User: What surface does this nanobody cover on its target, a discoidin domain-containing protein from Undibacterium?

Target: MVSGVLPRTVAKVIAYDSQTVSDGAANVLNDNPMNAWTSADSAFPHYLTVDLGGVRQVNGLSYLPKQEARSNIYEGNIANYQVLVSLDAINWSLMGQGSWAKTISMSSVNFSTVNARYVKLLALSEVNGGRVVSAAEVRVLGS

Starting nanobody: QVQLQESGGGLVQPGGSLRLSCAASGTNSLKLVMGWYRQAPGKERELVASIFPNGSTSYAESVEGRFTISRDNVKNTLYLQMNSLKPEDTAMYYCRDFITDSWGQGTQVTVSS

Structure prediction before any mutation:
Amino acid sequence: MVSGVLPRTVAKVIAYDSQTVSDGAANVLNDNPMNAWTSADSAFPHYLTVDLGGVRQVNGLSYLPKQEARSNIYEGNIANYQVLVSLDAINWSLMGQGSWAKTISMSSVNFSTVNARYVKLLALSEVNGGRVVSAAEVRVLGS
Amino acid sequence: QVQLQESGGGLVQPGGSLRLSCAASGTNSLKLVMGWYRQAPGKERELVASIFPNGSTSYAESVEGRFTISRDNVKNTLYLQMNSLKPEDTAMYYCRDFITDSWGQGTQVTVSS
């Protein structure tokens, strides 16, 4: 089922494992595909948690890899991932998982609709076996 | 809510071994992404090892080959086997559940001659 992007102006990143000075985690929500979140070069998982600003009907997540032109355009792309949701940021439900292919295009996961306020994206690997992940946009989907 | 309790720390000579335990309660560890962090005096906490639901692991370069993270899902317990310990491994060690961002209270490891 194709879902709409939930409101982003009231959403914010409330947690992340790491970021670089130039590529902060908040960039995943600013609708500017030319900037990105970039994690530190460290052990997995790399992750971020989004507060949607209220309880929403959530049914998916879309991930846009870093778009900046560079010699390895797939560097930092998330491969293995998990998506979790919560009403209270304490009790979490695993709603989606898998592995995203090498691409510069948006990748998505969809799942059964659930009421949630918080969404956590866990990156468990990078497409080339690297230790750094990046994201230009993370969009929470729902109705 | 996940509750985490570490144990197994202590004083050990360089080259020695310790096994840390973290008892987890309040959730099914088969779904957890969990890890061990450490914090030496005056330093930030650093992630040293993680284990994922499928059993795969990730290690910091400083401990790879010497430390092994594992999990017993029957006992709901996370372990860190630390071999070939060095003075640089002296730190407070914490377990963490990445899902709920829960931390244990820590267990001290001291490596000195």

Reply: It covers a largely hydrophobic patch of strands and loops, including target F44, P45, Y47, L84 and W92, with the charged K120 among them. The structures and effects on binding described here are all computed predictions, not measurements. Numbering runs sequentially along each chain, without an antibody scheme. Each candidate is compared with the reference, the best design so far.

User: What does F98H do?

Reply: Binder F98, in CDR3, rests against target P45 and Y47, and its backbone hydrogen-bonds to K120. The swap is expected to reduce affinity. No reliable pose emerges, but the smaller, more polar histidine probably covers those two rings less well.

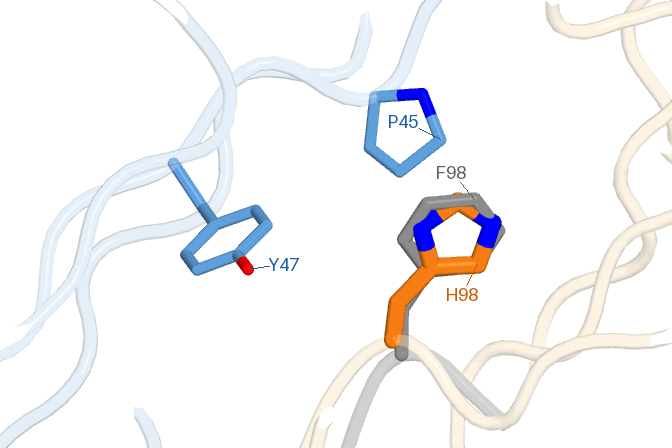
F98H beside target P45 and Y47, with the old side chain gray, the new one orange and target residues blue. Each close-up shows one of several predicted models, with close polar atoms joined by dashes; the discussion ignores those that don't recur across predictions.

User: And S50V+F98L+D101E?

Reply: Besides F98, this changes binder S50 in CDR2, which hydrogen-bonds to the backbone of target F44, and D101 in CDR3, which forms a salt bridge with target K120. The modelled interaction gets weaker. The placement is uncertain; losing the hydroxyl or the aromatic ring could matter, but the effects cannot be separated.

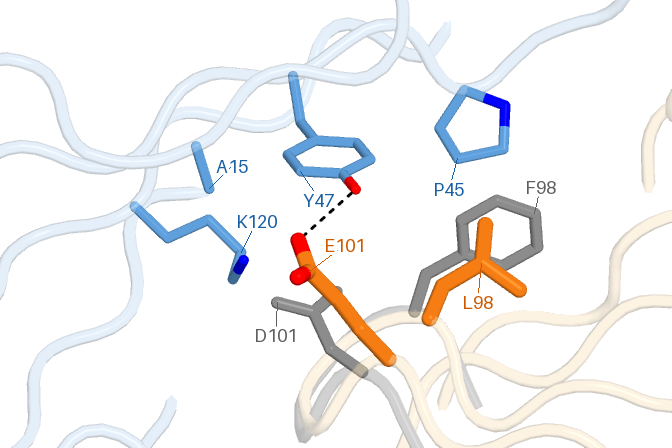
F98L+D101E with target A15, P45, Y47 and K120.

User: What about S58N?

Reply: Binder S58, in CDR2, touches target F44 and hydrogen-bonds to its backbone. Asparagine here is expected to reduce affinity. Its contacts are unresolved, though a longer side chain may be unable to make the same close bond.

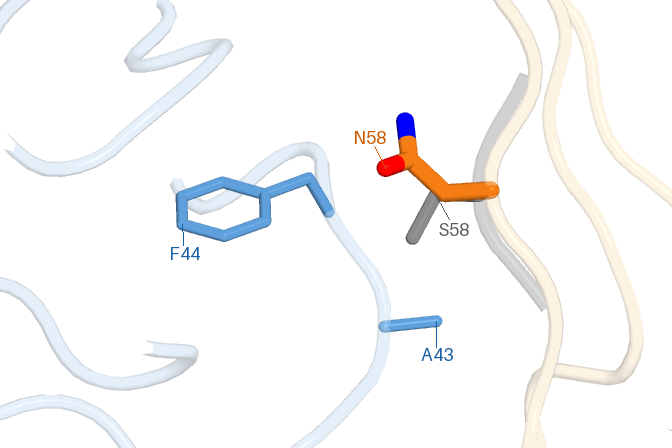
S58N laid onto the earlier design's pose, near target A43 and F44.

User: How does S50L fare?

Reply: It replaces the serine that bonds to the backbone of target F44, and the modelled interaction weakens. There is no dependable pose, but leucine lacks a hydroxyl and may crowd that loop.

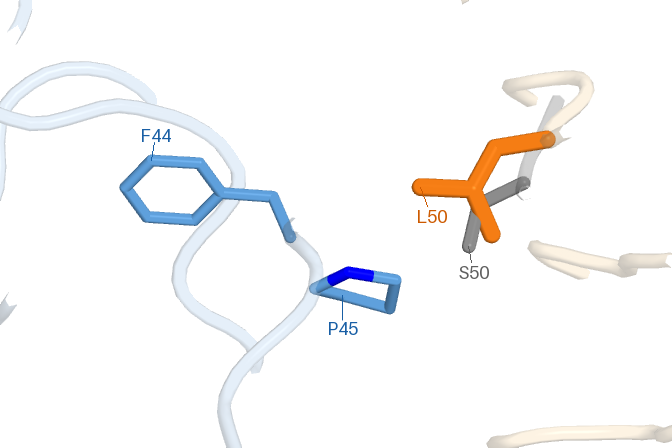
S50L next to target F44 and P45.

User: What happens with P53S+F98H+D101E?

Reply: Binder P53, in CDR2, only grazes target Q82, while F98 lies on target P45 and Y47 and D101 pairs with target K120. Together the swaps are expected to enhance affinity greatly, and this candidate becomes the reference.

S53 now hydrogen-bonds to Q82, E101 keeps the salt bridge and reaches Y47, and H98 retains the P45 contact. Binder I99 gains target L122 but loses a backbone bond to W92. Since F98H alone is unfavorable, the gain plausibly comes from the new hydroxyl, the longer acid or both, though neither is isolated.

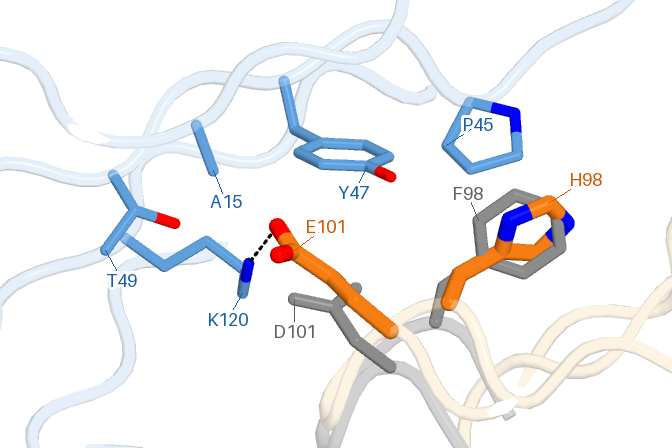
F98H+D101E among target A15, P45, Y47, T49 and K120.

User: From there, what does M34S do?

Reply: Binder M34, in CDR1, has no consistent contact with the target. The modelled interaction gets weaker. Serine makes none either, so contacts do not explain this; the methionine may support the nanobody's core.

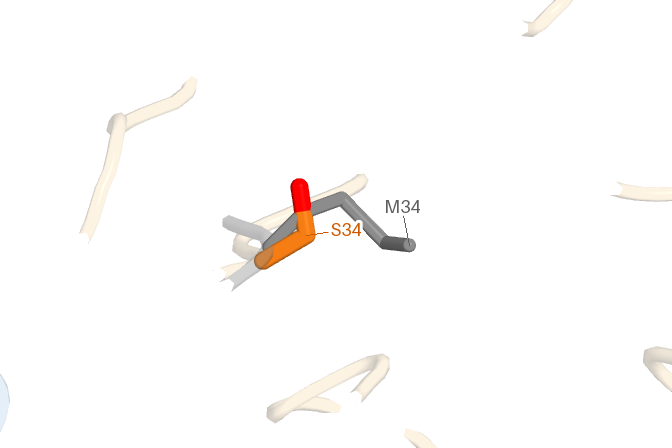
M34S, with no target residue close enough to draw.

User: And S58R?

Reply: This removes the serine that lies against target F44 and bonds to its backbone. It is expected to reduce affinity sharply. The complex cannot be placed with confidence; as with asparagine, the likely trouble is a larger group where a small hydroxyl fits.

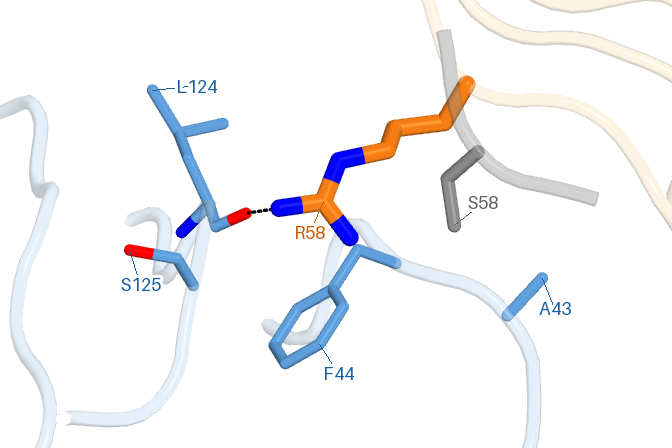
S58R with target A43, F44, L124 and S125.

User: What about I99R?

Reply: Binder I99, in CDR3, sits among target L84, W92 and L122, with a backbone bond to K120. The modelled interaction becomes much weaker. No clear pose results, but arginine would presumably push a positive charge into a greasy site beside a lysine.

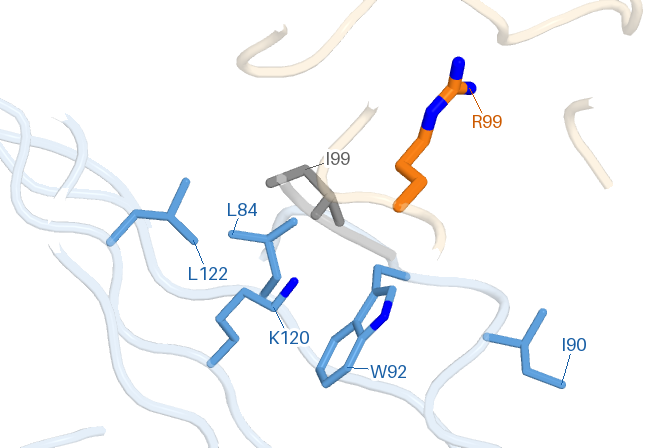
I99R among target L84, I90, W92, K120 and L122.

User: How does S50L+H98L+E101I compare?

Reply: In the reference, S50 bonds to target F44, H98 touches target P45, and E101 meets target Y47 and K120. The combination is expected to reduce affinity greatly. Its geometry is unsettled, but it gives up both a hydroxyl and a salt bridge, and S50L is already unfavorable alone in the starting design.

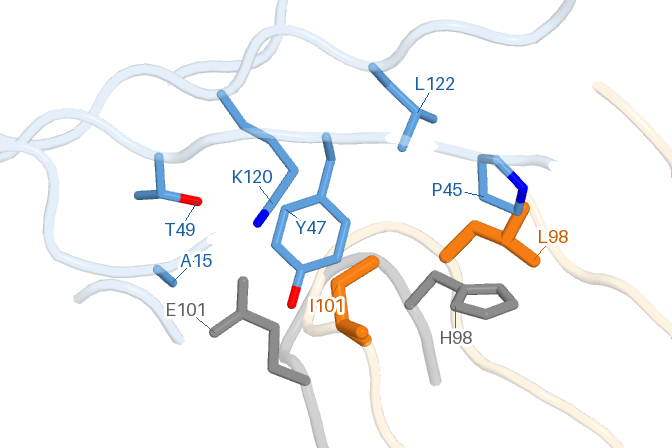
H98L+E101I near target A15, P45, Y47, K120 and L122.

User: What does S50T do?

Reply: The serine bonded to the backbone of target F44 becomes threonine, and the modelled interaction gets weaker. T50 keeps that bond and adds contact with target F44 and P45. Binder E101 gains a hydrogen bond to target Y47, while I99 loses target L122. These contacts do not clearly explain the result, though every replacement at position 50 is bulkier than serine, suggesting limited room.

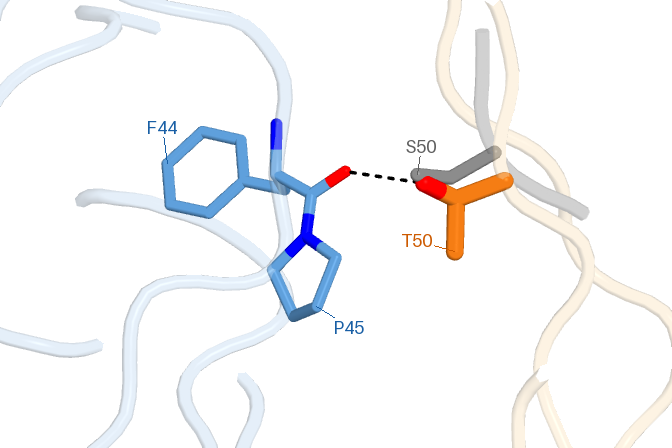
S50T beside target F44 and P45.

User: And I99L?

Reply: The isoleucine contacts target L84, W92 and L122, and its backbone bonds to K120. With leucine the modelled interaction gets much stronger, making this the new reference.

L99 nestles against L84, W92 and K120. Elsewhere, binder L32 meets target W92, H98 makes a backbone bond to target K120, and E101 reaches target A15, while V33 leaves target P45. Moving the side chain's branch outward probably lets CDR3 settle better while keeping the site hydrophobic.

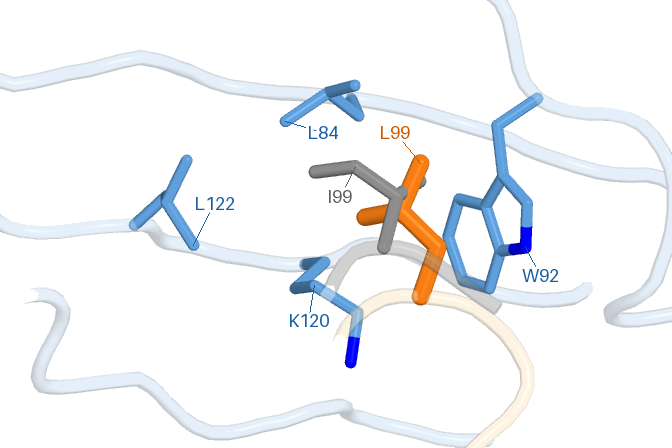
I99L with target L84, W92, K120 and L122.

User: What about S56T?

Reply: Binder S56, in CDR2, just brushes target L124. The swap is expected to reduce affinity substantially. Threonine has no lasting target contact, so the interface offers little explanation; its branching might disturb the CDR2 turn.

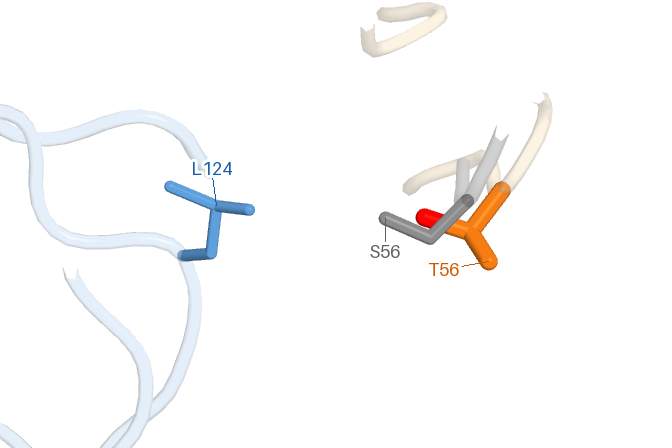
S56T near target L124.

User: How does H98F fare?

Reply: In the current reference, H98 touches target P45 and Y47 and has a backbone bond to K120. Restoring phenylalanine is expected to enhance affinity, and the swap is carried forward. F98 makes the same contacts, and binder L32 gains target L84. A nonpolar ring seems to suit this surface better, in agreement with F98H alone.

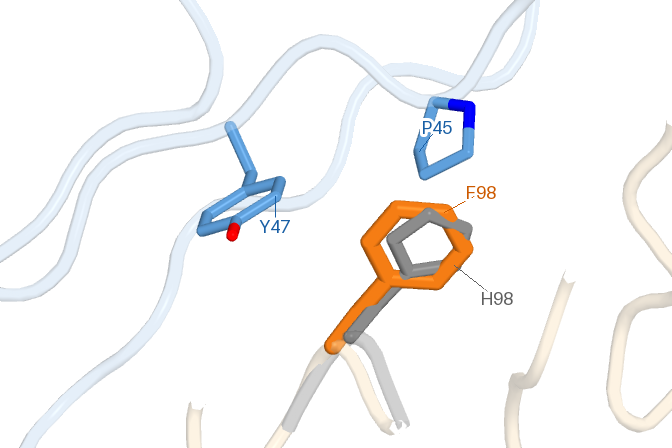
H98F against target P45 and Y47.

User: What happens with T27L?

Reply: Binder T27, in CDR1, hydrogen-bonds to the backbone of target I90. The modelled interaction gets far weaker. No trustworthy pose is available, but leucine's side chain cannot make that bond, which may anchor CDR1.

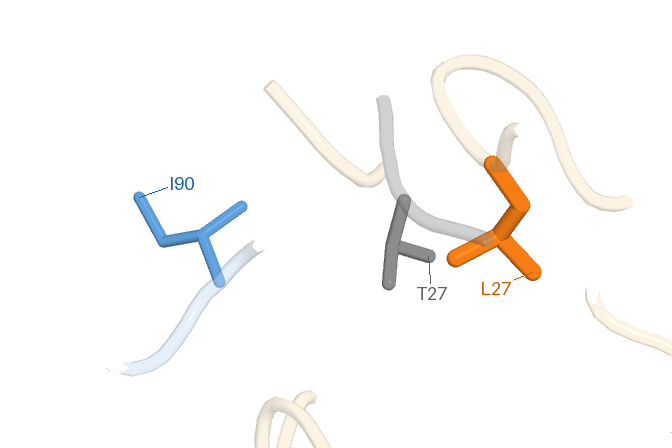
T27L beside target I90.

User: And N28L+F98N+T100S?

Reply: Binder N28, in CDR1, bonds to the backbone of target W92. In CDR3, F98 covers target P45 and Y47, and T100 leans on target I90. This candidate is expected to reduce affinity greatly. Its contacts are unknown, and the loss of the amide at 28, the ring at 98 or the methyl at 100 could each contribute.

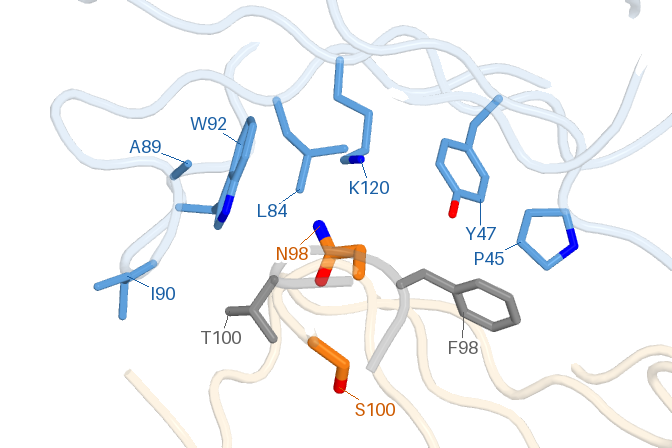
F98N+T100S laid onto the earlier design's pose, near target P45, Y47, I90, W92 and K120.

User: Which design comes out best overall?

Reply: The one carrying P53S+I99L+D101E, with F98 restored. Its modelled interaction is much stronger than the starting nanobody's, and its interface is predicted with confidence.

Final nanobody: QVQLQESGGGLVQPGGSLRLSCAASGTNSLKLVMGWYRQAPGKERELVASIFSNGSTSYAESVEGRFTISRDNVKNTLYLQMNSLKPEDTAMYYCRDFLTESWGQGTQVTVSS

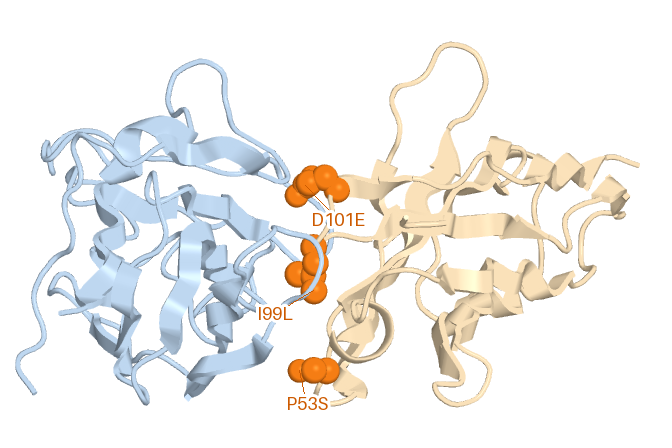
The whole final complex, with the target pale blue, the binder pale orange and side chains that differ from the start as orange spheres.

User: So what does this target want from a binder?

Reply: The predictions favor a hydrophobic center in CDR3, with phenylalanine at 98 over target P45 and Y47, and leucine at 99 against target L84, W92 and K120. Binder L32 and F52 extend that nonpolar cover.

Around it, they favor well-placed polar groups: small serines at 50 and 58 for the backbone of target F44, and T27 and N28 for the backbones of target I90 and W92. Serine at 53 bonds to target Q82 and glutamate at 101 pairs with target K120, although their benefit appears only in combination.

They argue against extra bulk at binder positions 50 and 58, a polar side chain at 98, a positive charge at 99, and nonpolar replacements for the hydrogen-bonding residues. They also favor keeping binder M34 and S56, despite how little either touches the target.